# Mutating a nanobody against an Acidobacteriota carrier domain-containing protein

Target, a carrier domain-containing protein from an Acidobacteriota bacterium: MSSIEMVEDIKRLIIELKPEVAGKVNDEARLQSEIGLTSVEIIDLVIAAEDEFEIEIPDDDTGELMDATVLDLALRVKSLISV

Starting nanobody (VHH), numbered sequentially along the chain: QVQLVESGGGLVQAGDSLTLSCAASGRTDSIYVVGWFRQHPGKEREFVASIHLRSRKSYYADSVKGRFTISRDDVKNMVYLQMNSLKPEDTAVYYCAASESKYLFDSESKVDYWGQGTQVTVSS

Every structure and binding effect described here was computed, and none was measured.

Step 1. In the model, Y103→R and D106→T together made the binder stickier toward the target. Both positions lie in CDR3. Binder Y103 had rested against target L17 and D44. R103 kept those contacts and added hydrogen bonds to the backbone of target E16 and L17, a role that suits arginine's long reach and donor groups. Binder T106 lay against target V40, as D106 had. Elsewhere, binder K102 gained a salt bridge to target D51, and binder Y59 lost contact with target I43. Adding a positive charge and removing a negative one probably suited this acidic surface, though neither mutation was tested alone. Both were carried forward.

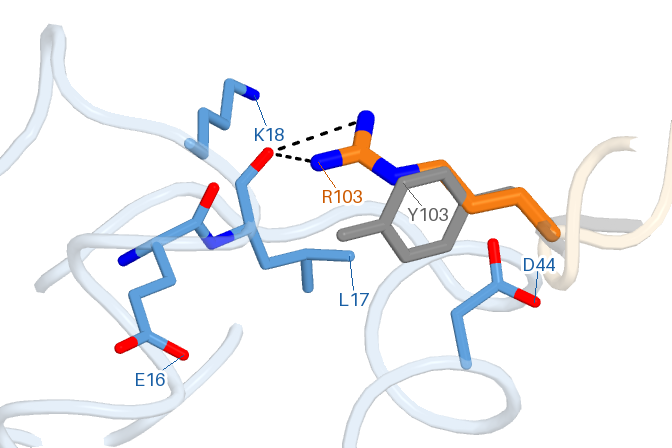
Binder Y103→R with target E16, L17, K18 and D44, showing the old side chain in gray, the new one in orange and the target residues in blue. Dashes in these pictures mark polar contacts in a single prediction; only those that persist from model to model count as bonds in the text.

Step 2. Introducing K57→A and Y59→V into CDR2 sharply decreased predicted affinity relative to the best design so far. Binder K57 had lain along target I43, V46 and I47, formed salt bridges with E50 and D59, and hydrogen-bonded to the backbone of I57. Binder Y59 had touched target V40. The variant could not be placed reliably on the target, so its contacts were unknown. Alanine has neither lysine's long hydrocarbon stem nor its charged tip, which may explain the loss, but the smaller side chain at 59 could also have contributed. Neither mutation was kept.

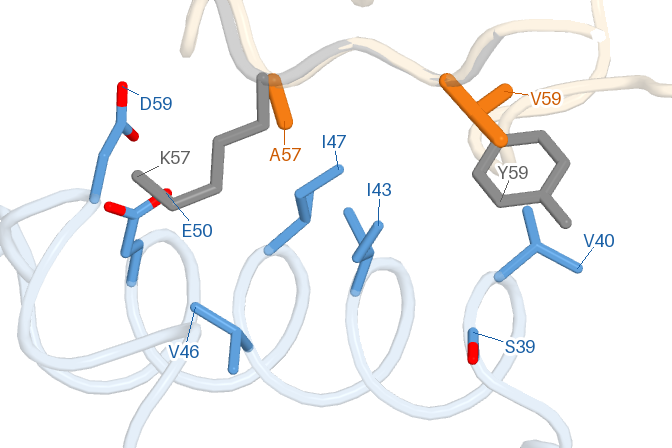
Binder K57→A and Y59→V, laid onto the earlier design's pose, with target S39, V40, I43, V46, I47, E50 and D59.

Step 3. The Y59→D variant was dropped, as it was predicted to bind far worse. The binder's tyrosine had sat against target V40, and with aspartate there the model found no convincing complex. The mutation probably cost a nonpolar contact while bringing a negative charge toward an already acidic target. As a single change, it showed that position 59 was sensitive even with binder K57 intact.

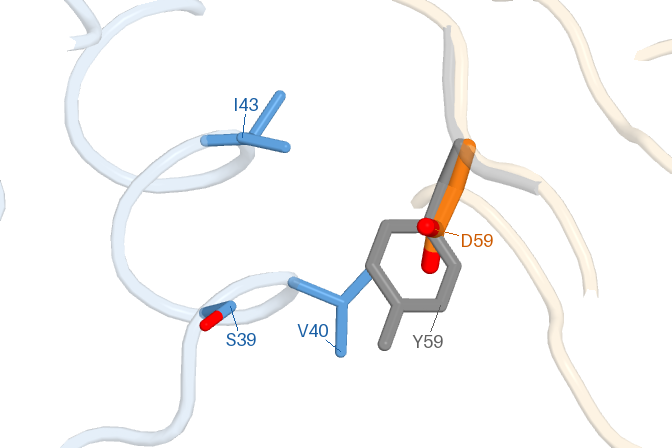
Binder Y59→D, overlaid on the earlier design's pose, with target S39, V40 and I43.

Step 4. Against the best design so far, the variant with R103→N and L104→W lost heavily on predicted affinity and was discarded. Binder R103 had hydrogen-bonded to the backbone of target E16 and L17. Its CDR3 neighbor L104 had nestled against target V40, I43 and I47, with its own backbone hydrogen-bonded to D44. No dependable binding geometry emerged for the variant. Asparagine may have been too short to replace arginine, and tryptophan too bulky for the leucine's site, but the two effects could not be separated.

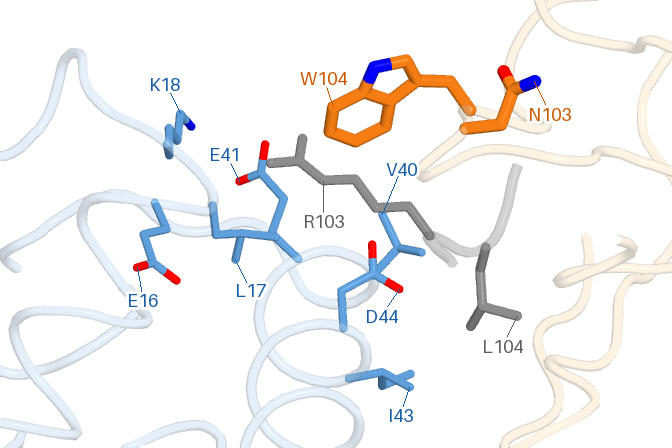
Binder R103→N and L104→W, laid onto the earlier design's pose, with target E16, L17, K18, V40, E41, I43 and D44.

Step 5. In simulations of the complex, the variant with Y59→R and T106→D bound far less favorably than the best design so far. Binder Y59 in CDR2 and T106 in CDR3 had both leaned on target V40, and the variant's placement was too uncertain to read new contacts. Flanking a valine with charged groups was plausibly unfavorable, since it offers them no polar partner. Aspartate at 106 had been compatible with a modelled complex in the starting design, which cast some suspicion on R59 without isolating it. The pair was rejected.

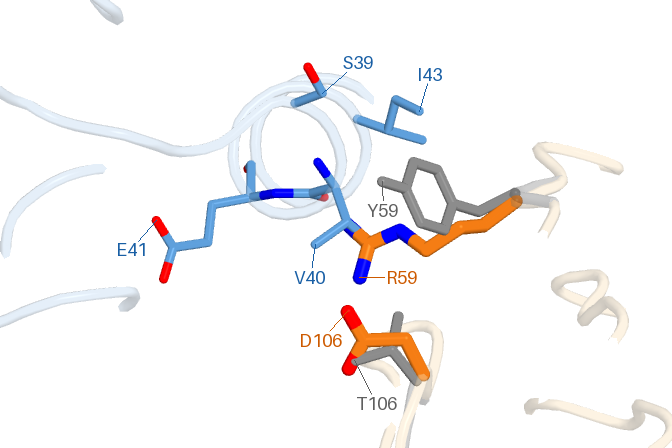
Binder Y59→R and T106→D, overlaid on the earlier design's pose, with target S39, V40, E41 and I43.

Step 6. The CDR2 mutations R54→H and Y59→F gave roughly unchanged predicted affinity, and the best design so far stayed as it was. Binder R54 had formed a salt bridge with target D51, whereas H54 made no lasting contact. Binder F59 met target V40 just as tyrosine had, suggesting that the ring mattered more than the hydroxyl. The salt bridge from position 54 appeared dispensable in this variant, although a gain from one mutation could have masked a loss from the other.

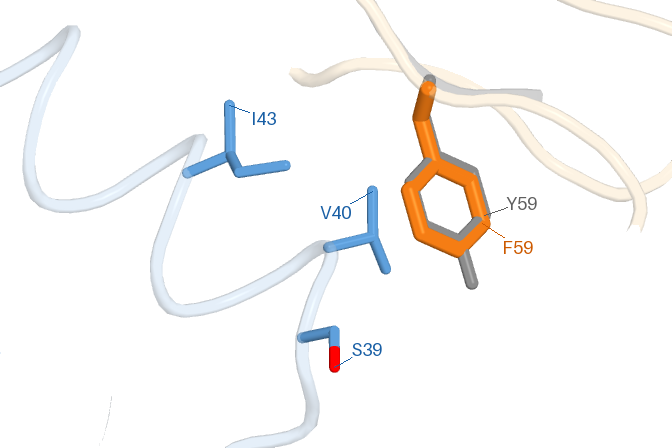
Binder Y59→F with target S39, V40 and I43.

Step 7. S58→T rendered the modelled binder less sticky toward the target and was not kept. Serine and threonine at this CDR2 position both only grazed target I43, but the neighboring binder K57 lost its contact with target V46. Threonine branches close to the backbone, so it may have nudged the segment that presents K57 and Y59 to the target.

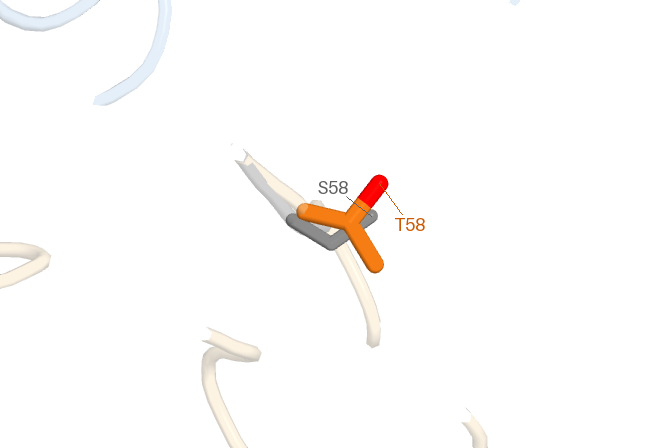
Binder S58→T, with no target residue close enough to be drawn.

Step 8. Introducing S55→M and L104→W greatly decreased the binder's computed affinity, and both were discarded. Binder S55 in CDR2 had only brushed target I47 and E50, while L104 had covered the hydrophobic patch of target V40, I43 and I47. The model could not settle on a bound arrangement for the variant. This was the second large loss involving W104, consistent with a site that fits leucine better than a broad, rigid ring. Each time another mutation came with it, however, so tryptophan could not be blamed alone.

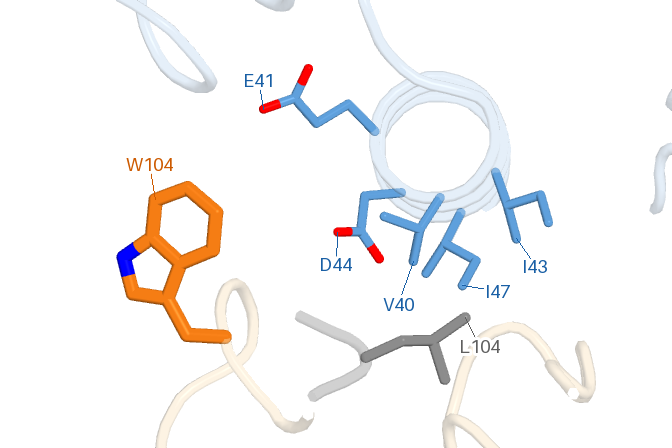
Binder L104→W, laid onto the earlier design's pose, with target V40, E41, I43, D44 and I47.

Step 9. The S58→N variant was one to drop, with much worse predicted binding. Binder N58 made only glancing contact with target I43, as serine had, so the contacts did not explain the result. Both threonine and asparagine had now done worse here, which suggested that a small side chain helped preserve the local shape of CDR2.

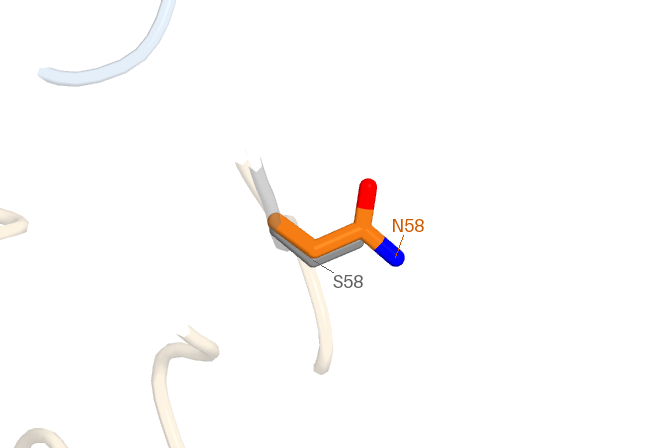
Binder S58→N, with no target residue near enough to be shown.

Step 10. Against the best design so far, the variant with S58→R and T106→R lost on predicted affinity by a wide margin and was set aside. Binder S58 had skimmed target I43, and T106 had rested on target V40. No trustworthy complex was obtained with the arginines. Their bulk may have disturbed CDR2 or crowded the area around V40. Whichever was responsible, extra positive charge was no guarantee of improvement against this acidic target.

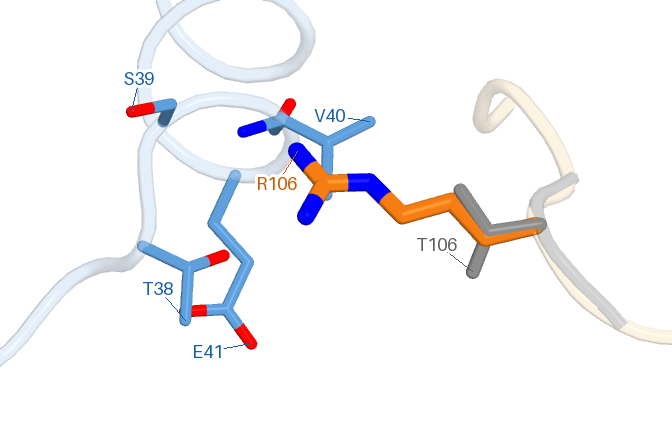
Binder T106→R, overlaid on the earlier design's pose, with target T38, S39, V40 and E41.

Step 11. In simulations with the target, the R54→M variant bound much less favorably than the best design so far and was not retained. Binder R54 had paired with target D51, and the variant had no well-defined position on the target. Methionine cannot form that salt bridge, but H54 had also lacked it in step 6 at no net cost. The trouble may therefore have been a nonpolar side chain beside a carboxylate, where the polar histidine was acceptable. Alternatively, F59 may have compensated in that earlier variant.

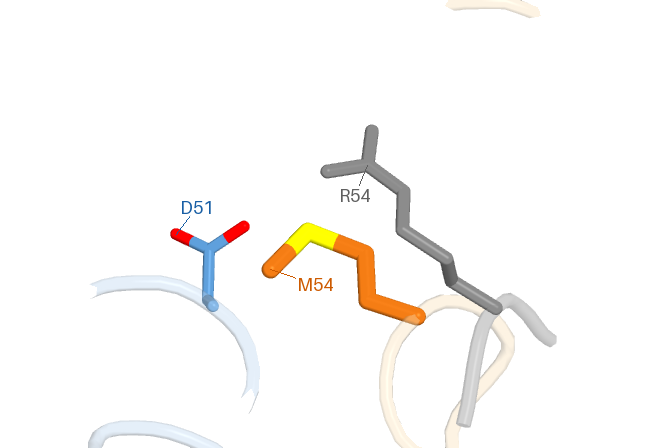
Binder R54→M, laid onto the earlier design's pose, with target D51.

Step 12. H52→T with R103→L gave a large loss in predicted affinity, and neither was carried forward. Binder H52 in CDR2 had pressed against target I47. Binder R103 had touched target L17 and D44 and hydrogen-bonded to the backbone of E16 and L17. The variant's contacts could not be assigned with confidence. A leucine side chain cannot donate hydrogen bonds, and threonine may have fallen short of I47, so either mutation could have caused the loss.

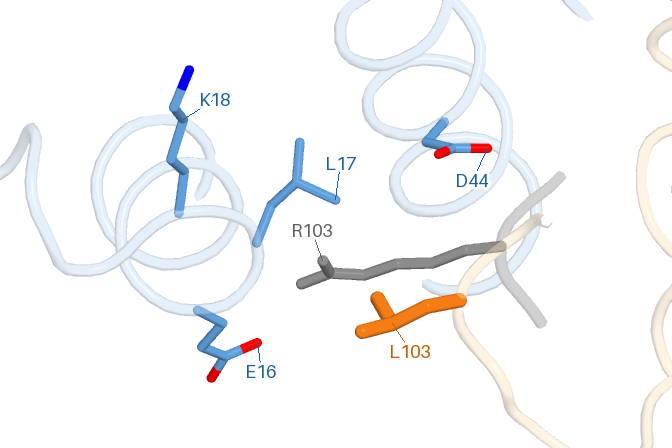
Binder R103→L, overlaid on the earlier design's pose, with target E16, L17, K18 and D44.

Step 13. R54→Y left the binder far less sticky in the model and was rejected. Tyrosine could not reproduce the arginine's salt bridge to target D51, and no reliable bound structure was found. As with methionine, a sizable, uncharged and largely hydrophobic side chain seemed a poor match for this acidic spot.

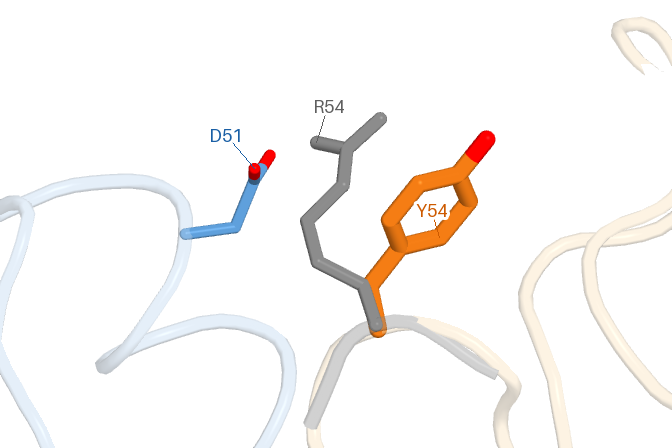
Binder R54→Y, laid onto the earlier design's pose, with target D51.

Step 14. Introducing K110→Q into CDR3 increased the binder's predicted affinity. Neither lysine nor glutamine at this position made persistent contact with the target, so the interface offered no explanation. An indirect effect on the conformation of CDR3 was possible. Q110 joined R103 and T106 in the best design so far.

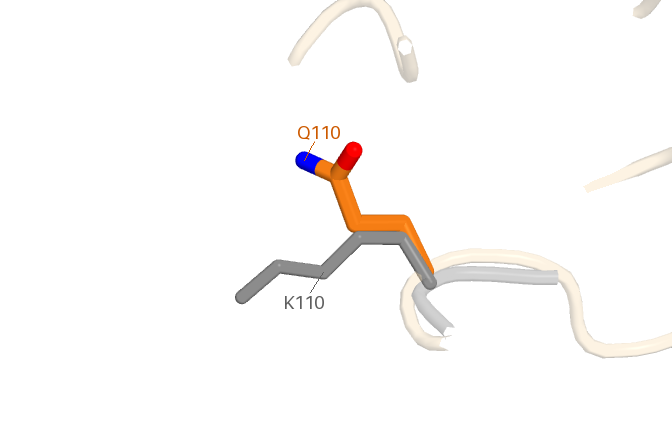
Binder K110→Q, with no target residue close enough to be drawn.

Step 15. The variant with V34→M and R54→K was a keeper, predicted to bind better than the best design so far. In that design, binder R54 had been only marginally in touch with target D51, whereas K54 formed a salt bridge with it. Binder position 34, in CDR1, made no stable target contact as either valine or methionine. Lysine may have placed its charge better beside D51, but M34 could also have helped by adjusting the nanobody's internal packing. The credit could not be divided, and both were carried forward.

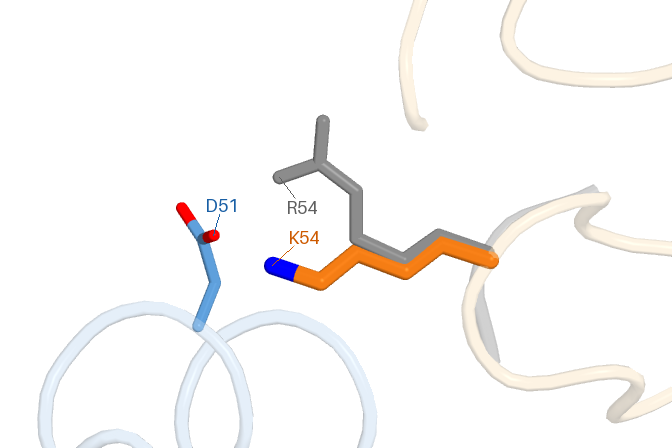
Binder R54→K with target D51.

Step 16. Against the best design so far, the R103→H variant lost on predicted affinity and was not kept. Binder R103 had lain against target L17 and D44, with a hydrogen bond to the L17 backbone and a salt bridge to D44. H103 still touched both residues but made neither polar interaction. Histidine is shorter and mostly uncharged at neutral pH, so this single mutation suggested that arginine's reach and charge added something beyond surface contact.

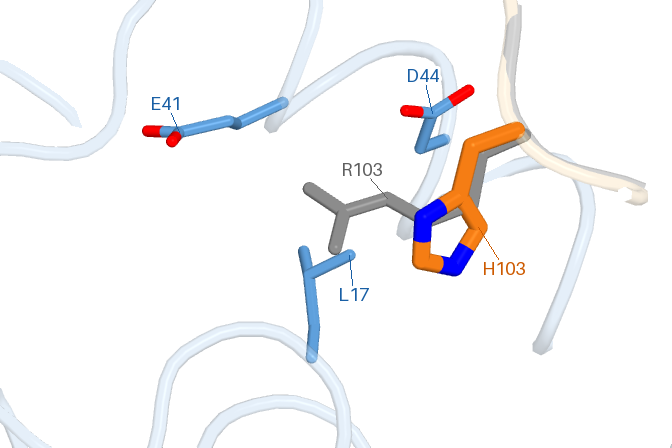
Binder R103→H with target L17, E41 and D44.

The best design overall came from step 15 and carried V34→M, R54→K, Y103→R, D106→T and K110→Q. It was predicted to bind far better than the starting nanobody, and its interface was modelled with confidence.

Final design: QVQLVESGGGLVQAGDSLTLSCAASGRTDSIYVMGWFRQHPGKEREFVASIHLKSRKSYYADSVKGRFTISRDDVKNMVYLQMNSLKPEDTAVYYCAASESKRLFTSESQVDYWGQGTQVTVSS

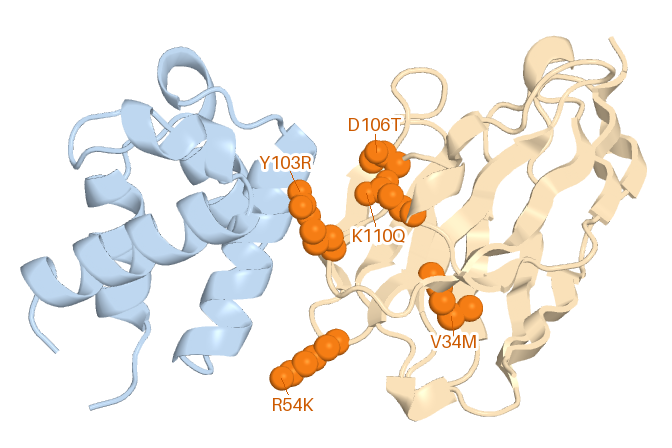
The whole final complex, with the target in pale blue, the binder in pale orange and the side chains that differ from the start as orange spheres.

The predictions favored a binder that covered the target's helical hydrophobic patch and set positive charges beside the surrounding acids. In the nonpolar center, binder L104 met target V40, I43 and I47, and binder H52 met I47. Target V40 was also covered by the binder's small, neutral T106 and by an aromatic ring at 59, where tyrosine or apparently phenylalanine served. Binder K57 combined both roles, laying its stem along target I43, V46 and I47 and pairing its charge with E50 and D59. Binder K54 and K102 paired with target D51, and arginine at 103 reached both target D44 and the L17 backbone. Binder M34 and Q110 belonged to the best design without any steady target contact.

The predictions also favored keeping serine at binder position 58 and avoiding aspartate at 59, methionine or tyrosine at 54, and histidine at 103. On the weaker evidence of paired mutations, they argued against shortening K57, putting tryptophan at 104, or adding arginine at 58, 59 or 106. Positive charge appeared useful where it could reach a specific carboxylate or backbone carbonyl on the target.